The starting design is a 126-residue nanobody with no reliably predicted position on its target, a CcdB family protein from an unclassified Mesorhizobium.

Starting nanobody: EVQLVESGGGLVQAGDSLRLSCTASGRTISTHTMAWFRQAPGKEREFVSVIFWGFDFEDYADSVRGRFSISADSAKNTVYLQMNSLKPEDTAVYYCAVGKNFVALYLGGPGSNAHWGQGTQVTVSS

Target: MARFDVYQGDGPNLLLLDIQHDTFDYLDTRLVVPLMPVKGSPPAVQRLYPVFEIGGRRMLMATPLMSAVSARQLKKPISSLSGHRDEIISAIDFLQQGH

Modelled complex:
Amino acid sequence: MARFDVYQGDGPNLLLLDIQHDTFDYLDTRLVVPLMPVKGSPPAVQRLYPVFEIGGRRMLMATPLMSAVSARQLKKPISSLSGHRDEIISAIDFLQQGH
Amino acid sequence: EVQLVESGGGLVQAGDSLRLSCTASGRTISTHTMAWFRQAPGKEREFVSVIFWGFDFEDYADSVRGRFSISADSAKNTVYLQMNSLKPEDTAVYYCAVGKNFVALYLGGPGSNAHWGQGTQVTVSS
């Protein structure tokens, strides 16, 4: 598992984005952010809620819903958003710093 | 402090519909996650449906997809579960939940740090 890997959630249309730095791969938990299908108009606060294309679908990063999960619940990654590193980090910084 | 009250359960026949309600007090639900779970006798509590209010997103367990729909009314601070084409297998106590940590609630089920309602019984006879 690596930072910015994307995992399939069990059953639903939810994906999970790994945002934990690789230095902390030894922990039993991973810090993840839900990715959700976009339906209709983009969110008003686009920097906080960036949208990425994954597997032909537009997926919204729900930054305020970041969570720690057991690393055992993260199986095989289905893709990576490492090419969007700066935009992902910008969203996390915006949530944490407010500017 | 969030308090959740479910209502709308009852005894119905297979093929019937019911609408469950869950009203929250003490906190506005418009920016948080609301979910429905159910627990049949002798079984573990299982995920039914979730709504992310501010993201125009909802999802369902495969066993209810196409038959149940979740919706919300922000003016009433209430979440609904419309249950159509009910089957005897849908018999359970239905619980409303709200979680600060949606992913943990969704993946962890009843062990999460969620606020839970007291439940409403749904019984579907054949």
């Amino acid at each position: 598992m690596a930072r910015f890997d994307v995992y399939q959630g069990d059953g639903p249309n939810l994906l999970l984005l790994d945002i934990q730095h690789d230095t902390f791969d030894y922990l039993d938990t991973r810090l993840v952010v839900p990715l959700m299908p976009v339906k209709g108009s983009p969110p008003a606060v686009q920097r906080l809620y960036p949208v990425f294309e994954i597997g032909g679908r537009r997926m919204l990063m729900a930054t305020p819903l970041m969570s720690a999960v057991s690393a055992r619940q993260l199986k095989k990654p289905i893709s990576s958003l490492s090419g969007h590193r700066d935009e992902i980090i910008s969203a996390i910084d915006f949530l944490q710093q407010g500017h | 402090e969030v308090q959740l009250v479910e209502s709308g359960g009852g005894l119905v026949q297979a093929g019937d519909s019911l609408r469950l309600s869950c009203t929250a007090s003490g906190r506005t639900i418009s920016t948080h996650t609301m979910a429905w779970f159910r627990q049949a006798p002798g079984k573990e509590r299982e995920f039914v449906s979730v709504i992310f209010w501010g993201f125009d997103f909802e999802d369902y367990a495969d066993s209810v997809r196409g038959r149940f729909s979740i919706s919300a009314d922000s003016a009433k601070n209430t979440v609904y579960l419309q249950m159509n084409s009910l089957k005897p297998e849908d018999t359970a106590v239905y619980y409303c939940a709200v979680g600060k940590n949606f992913v943990a609630l969704y993946l962890g089920g009843p062990g999460s740090n969620a606020h839970w309602g007291q439940g409403t019984q749904v019984t579907v006879s054949s």

Residues are numbered sequentially along each chain, not by an antibody scheme. Nothing here is measured: the structures are predictions, and each change is judged by how a model scores the interface. Every variant is built on and compared with the incumbent, the best design so far.

The variant p.Phe57Lys + p.Leu107Ser is predicted to destabilize the complex. It trades hydrophobic side chains in the CDR2 and CDR3 loops for polar ones. Neither design settles convincingly on the target, so contacts cannot explain the result.

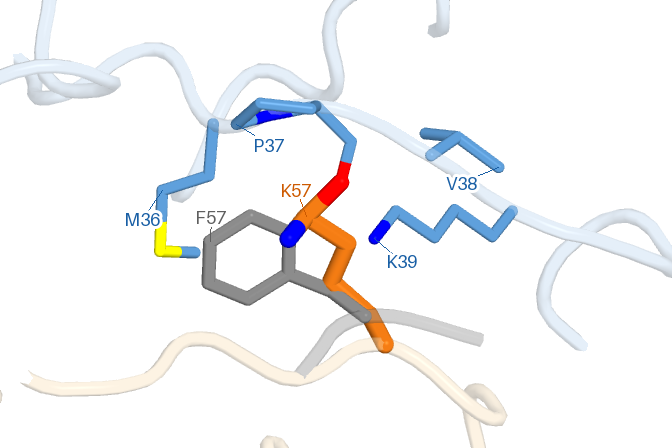
p.Phe57Lys near target Met36, Pro37 and Lys39, with the old binder laid onto the new pose (old side chain gray, new orange, target blue). These views use one predicted model apiece and draw its polar contacts as dashes; the text counts only contacts that most of the models share.

With p.Asp56Phe + p.Phe102Tyr, predicted binding is reduced. CDR2 exchanges a charge for a ring and CDR3 gains a hydroxyl, but placement remains too uncertain to interpret either change.

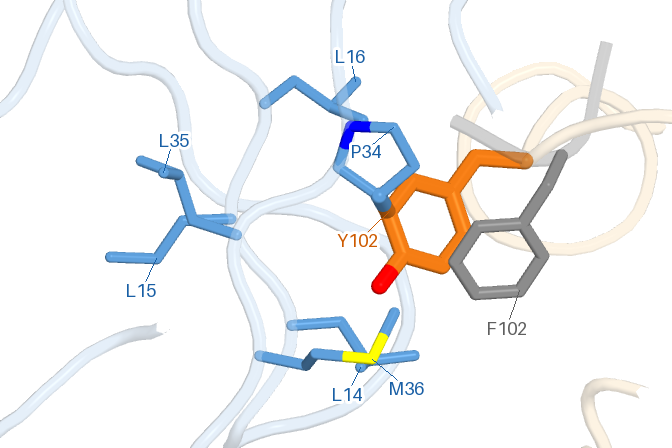
p.Phe102Tyr near target Leu14, Pro34 and Met36, with the old binder laid onto the new pose.

The CDR2 pair p.Gly54Pro + p.Phe55Tyr is predicted to stabilize the complex and becomes the incumbent. A defined pose emerges, in which binder Tyr55 nestles among target Met36, Tyr49, Leu60, Ala62 and Leu65 and hydrogen-bonds to that Tyr49. Tyrosine suits such a hydrophobic patch with a polar partner in reach. Binder Pro54 makes no consistent contact but may stiffen the loop, so either change could be responsible.

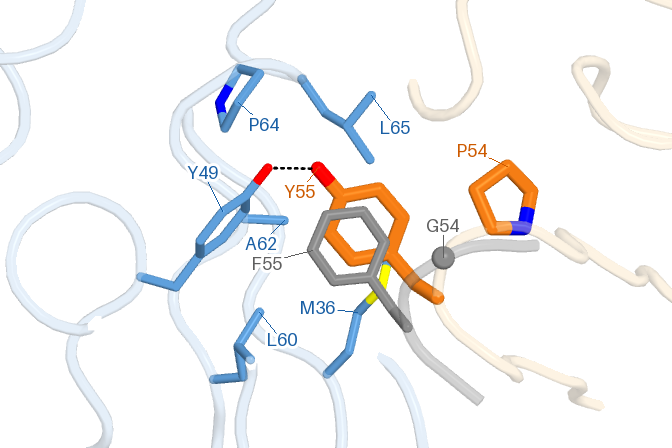
p.Gly54Pro + p.Phe55Tyr with target Met36, Tyr49 and Leu65.

The variant p.Phe57Thr + p.Asn101Gln is inferior by the score. In the incumbent, Phe57 lies against target Asn13, Leu14, Met36 and Pro37, while Asn101 in CDR3 hydrogen-bonds to target Ser67. The variant's pose becomes uncertain, perhaps because threonine covers less surface, because glutamine misplaces the amide, or both.

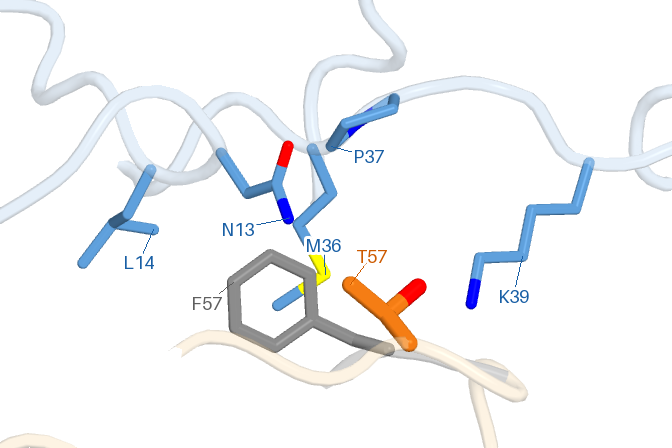
p.Phe57Thr laid onto the earlier pose, near target Asn13, Leu14, Met36 and Pro37.

Alone, p.Phe102Tyr is computed to be unfavorable. Binder Phe102 rests on target Leu14, Pro34 and Met36, and with tyrosine the nanobody is no longer reliably placed. This nonpolar surface probably offers a buried hydroxyl nothing to replace the water it sheds.

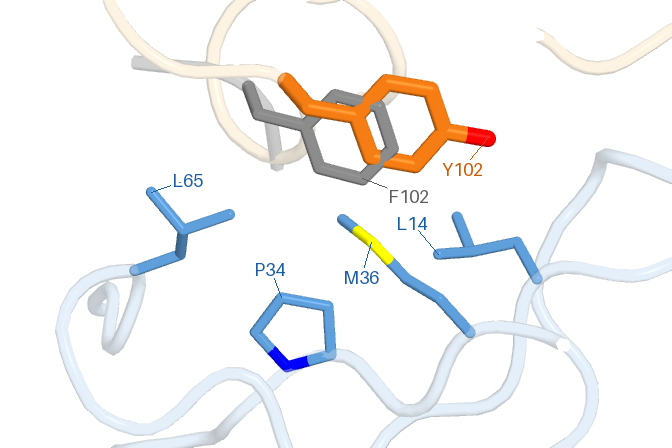
p.Phe102Tyr with target Leu14, Pro34, Met36 and Leu65.

With p.Phe102Leu, predicted binding is essentially unchanged, and the incumbent stays. Leucine meets target Pro34 and Leu65 where the ring meets Leu14, Pro34 and Met36. In this background, a smaller hydrophobic side chain apparently suffices.

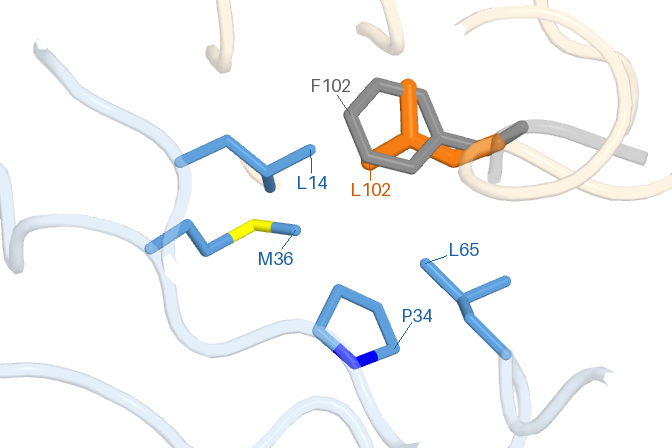
p.Phe102Leu with target Leu14, Pro34, Met36 and Leu65.

The change p.Phe102Ile is computed to be about neutral and is not kept. Isoleucine retains contact with target Pro34 and Met36 but not Leu14, again suggesting that nonpolar character matters more than exact shape in this incumbent.

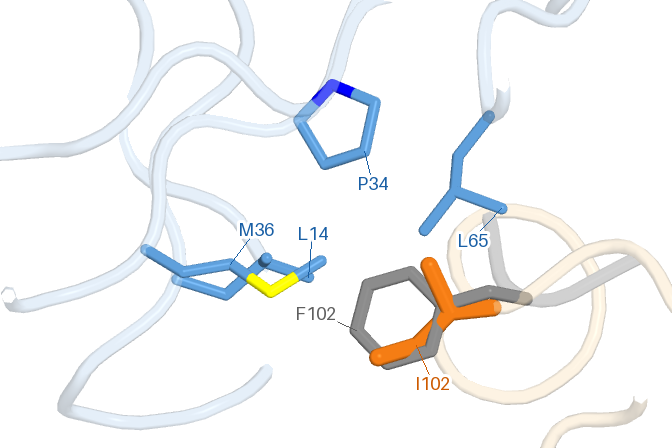
p.Phe102Ile with target Leu14, Pro34, Met36 and Leu65.

In CDR2, p.Asp56His is roughly equivalent by the score and is set aside. Binder Asp56 leans on target Lys39 and hydrogen-bonds to it through the backbone, whereas histidine only grazes it. That contact seems to contribute little.

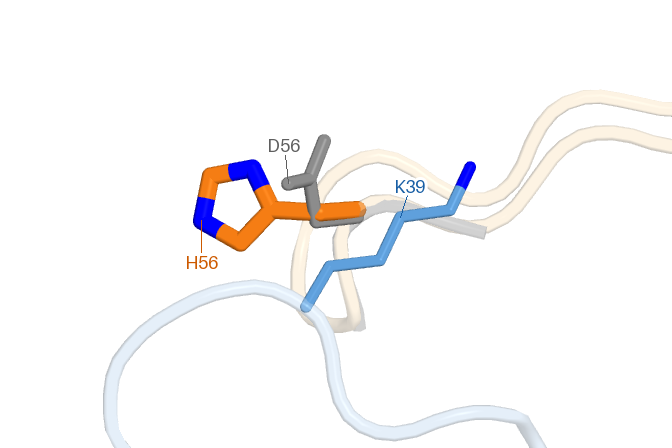
p.Asp56His beside target Lys39.

For p.Gly109Thr + p.Ser112Ala + p.Ala114Thr, predicted binding is improved, and all three CDR3 changes are carried forward. None of the old residues consistently engages the target, and of the new ones only Thr109 brushes it, at Gln73. Elsewhere, binder Asp59 gains a hydrogen bond to the backbone of target Leu14. An indirect effect on loop shape is plausible, though no single change can be credited.

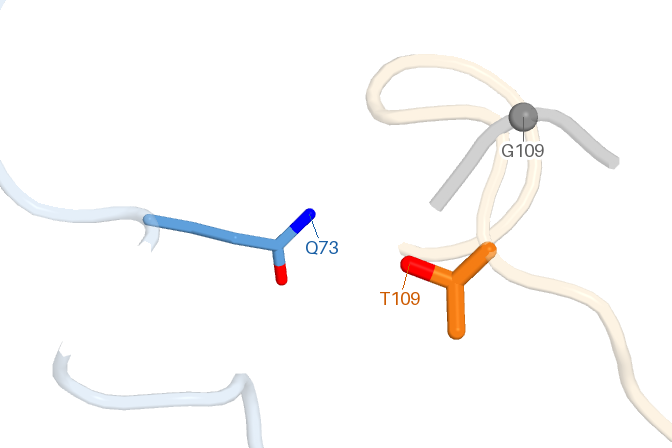
p.Gly109Thr near target Gln73, with the old binder laid onto the new pose.

The double reversion p.Tyr55Phe + p.Thr109Gly is predicted to destabilize the complex. Binder Phe55 keeps target Met36, Tyr49 and Leu65 but loses Leu60 and Ala62, and binder Gly109 no longer reaches target Gln73. Binder Glu58, Asp59 and Leu107 also lose contacts with target Asn13, Gly11 and Gln73, respectively, although Asp59 gains a hydrogen bond to that Asn13. The hydrogen bond from Tyr55 is already absent in this incumbent's model, so reduced packing is the likelier explanation, with either reversion a possible cause.

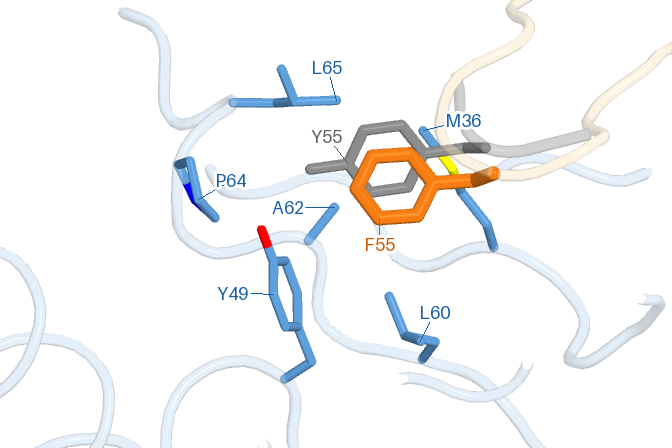
p.Tyr55Phe with target Met36, Tyr49, Leu60, Ala62 and Leu65.

The CDR3 variant p.Ala104Leu + p.Pro110Glu is superior by the score and takes over as incumbent. Unlike alanine, Leu104 just reaches target Ala68 and Val69, while binder position 110 has no regular partner before or after. A little more hydrophobic cover or a loop freed from proline might help, but such sparse contacts settle little.

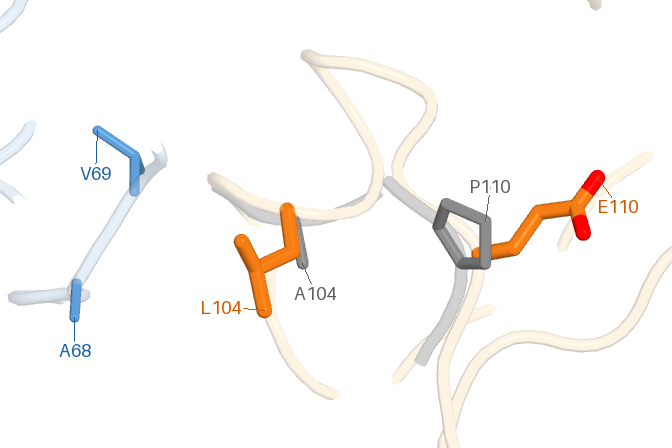
p.Ala104Leu + p.Pro110Glu with target Ala68 and Val69.

Together, p.Leu104Phe + p.Tyr106Glu + p.Leu107Phe are computed to be unfavorable. The incumbent's Tyr106 covers target Gly9 and Leu14 and hydrogen-bonds to the backbone of Asp10 and Gly11; glutamate makes only a backbone hydrogen bond to that Asp10. The pose shifts, taking binder position 104 to target Leu14 and Met36, and position 107 from target Val69 and Gln73 to Asp10 and Leu14. Binder Glu58 gains a salt bridge with target Lys39, but binder Phe52, Phe57 and Asp59 each lose a contact. Reshaping CDR3 thus appears to unseat CDR2 as well.

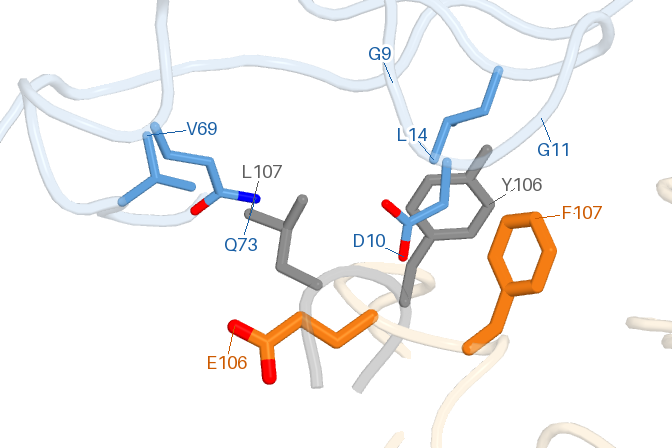
p.Tyr106Glu + p.Leu107Phe with target Asp10, Leu14, Val69 and Gln73.

With p.Leu105Val, predicted binding is greatly improved, and valine is carried forward. Neither side chain makes a lasting contact with the target, so contacts do not explain the gain. One possibility is that the smaller, beta-branched valine favors a CDR3 conformation that presents its neighbors well.

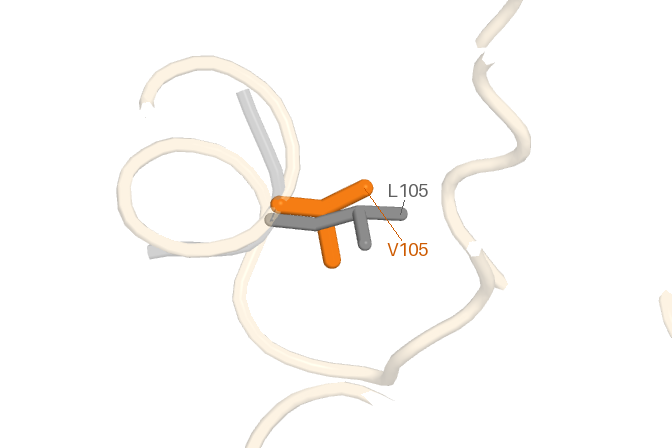
p.Leu105Val, with no target residue close enough to draw.

The pair p.Asn101Asp + p.Phe102Leu is predicted to destabilize the complex severely. Aspartate preserves the hydrogen bond to target Ser67. Binder Phe102, however, now sits firmly against target Leu14, Pro34, Met36 and Leu65, and leucine misses Pro34 and only skims the rest. Binder Phe47 and Tyr106 also stop packing against target Asp10. Lost packing is a likely cause, although this variant cannot separate the two changes.

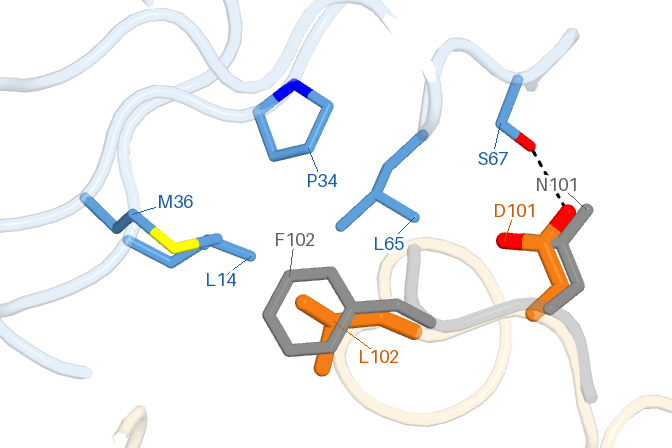
p.Asn101Asp + p.Phe102Leu with target Leu14, Pro34, Met36, Leu65 and Ser67.

By the score, p.His32Asp + p.Phe102Leu is far inferior. Position 32 in CDR1 has no consistent partner with either side chain. Binder Leu102 retains only target Leu65, while binder Asp59, Tyr106 and Leu107 lose packing against target Pro12, Asp10 and Leu16, respectively. Suspicion again falls on the missing ring.

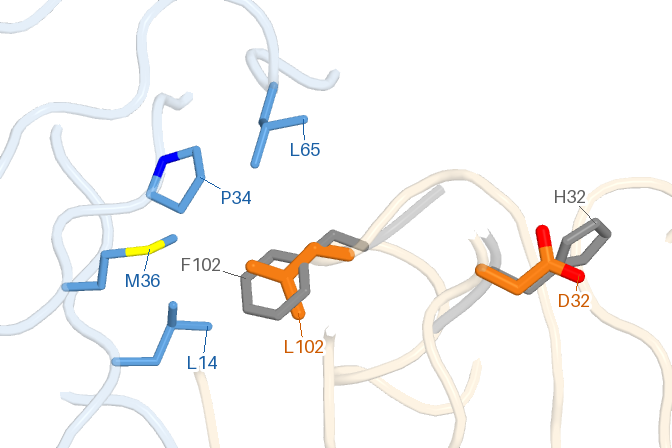
p.His32Asp + p.Phe102Leu with target Leu14, Pro34, Met36 and Leu65.

After p.Lys100Arg + p.Gly111Ser, predicted binding is about unchanged, and the incumbent stands. Neither CDR3 position steadily engages the target before or after. Binder Thr109 gains a hydrogen bond to target Gln73, without evident benefit.

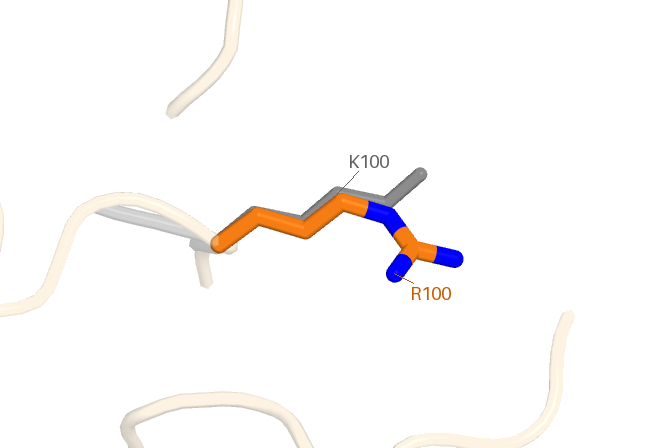
p.Lys100Arg, with no target residue close enough to draw.

The variant p.Val103Gly + p.Tyr106Gln is computed to be highly unfavorable. Binder Val103 fits against target Leu16, Pro34 and Ser67, and binder Tyr106 holds the target's Gly9 to Gly11 stretch and Leu14. With both replaced, no dependable pose remains. Glycine removes a side chain and adds flexibility, and glutamine lacks tyrosine's flat face, so either could do the damage.

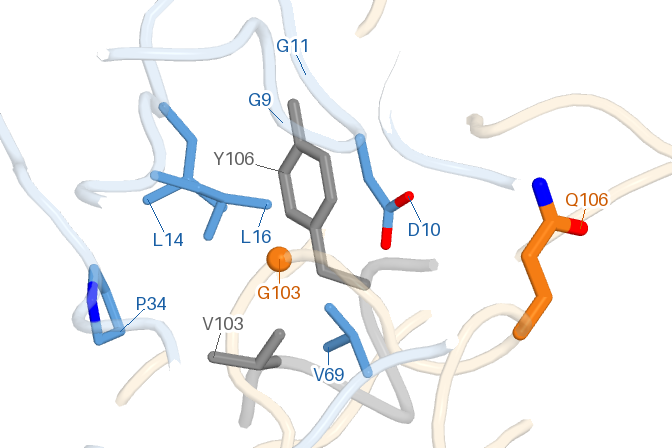
p.Val103Gly + p.Tyr106Gln with target Gly9, Asp10, Leu14, Leu16 and Pro34.

On the present incumbent, p.Phe102Leu alone sharply reduces predicted binding. Leucine loses target Pro34 and makes only glancing contact with Leu14, Met36 and Leu65, while binder Asp59 and Tyr106 lose packing against target Pro12 and Asp10, respectively. This change is therefore enough to account for the large losses in both pairs containing it. Its earlier neutrality suggests that the interface has since come to depend on the full ring: tolerance in one background need not carry over to another.

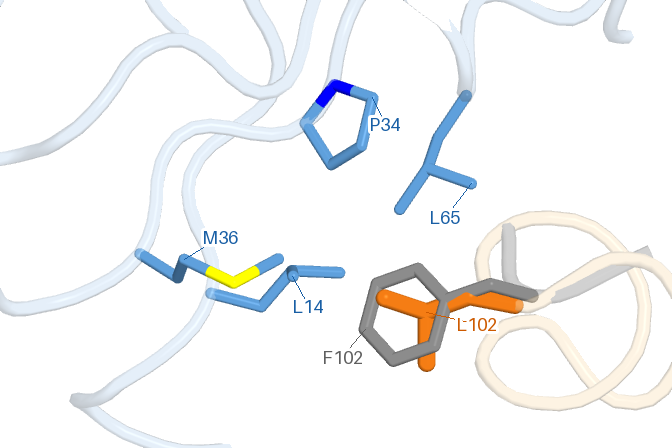
p.Phe102Leu with target Leu14, Pro34, Met36 and Leu65.

The best design overall is p.Gly54Pro + p.Phe55Tyr + p.Ala104Leu + p.Leu105Val + p.Gly109Thr + p.Pro110Glu + p.Ser112Ala + p.Ala114Thr. It is far superior to the start by the score, and its interface is predicted with confidence.

Final nanobody: EVQLVESGGGLVQAGDSLRLSCTASGRTISTHTMAWFRQAPGKEREFVSVIFWPYDFEDYADSVRGRFSISADSAKNTVYLQMNSLKPEDTAVYYCAVGKNFVLVYLGTEGANTHWGQGTQVTVSS

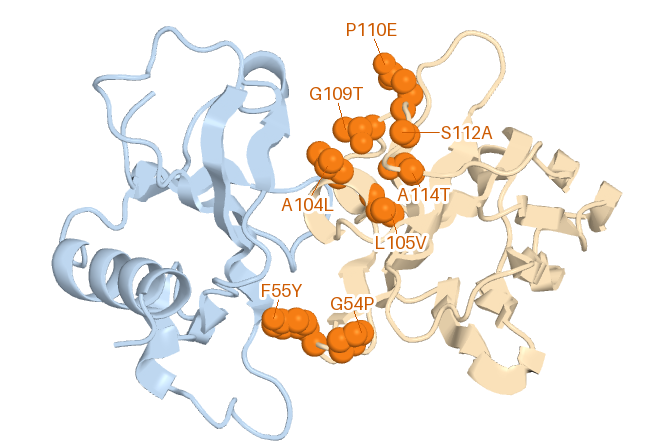
The whole final complex, with the target pale blue, the binder pale orange and side chains that differ from the start as orange spheres.

The predictions favor a binder that covers the target's hydrophobic surface around Leu14, Pro34, Met36 and Leu65 with aromatic rings: Tyr55, which can also hydrogen-bond to target Tyr49, along with Phe57, Phe102 and the untested Phe52. The binder's aliphatic Val103 and Leu107 extend that cover toward target Leu16 and Val69. The target loop from Gly9 to Leu14 takes hydrogen bonds from binder Tyr106, Asp59 and the Glu58 backbone, with framework Phe47 alongside, while binder Asn101 supplies a polar partner for target Ser67.

Away from these contacts, the predictions favor binder Val105 strongly, and the other retained loop changes in the groups tested. They disfavor a hydroxyl at binder position 102, leucine there in the refined interface, and combinations that replace Phe57 or Tyr106 with nonaromatic polar side chains.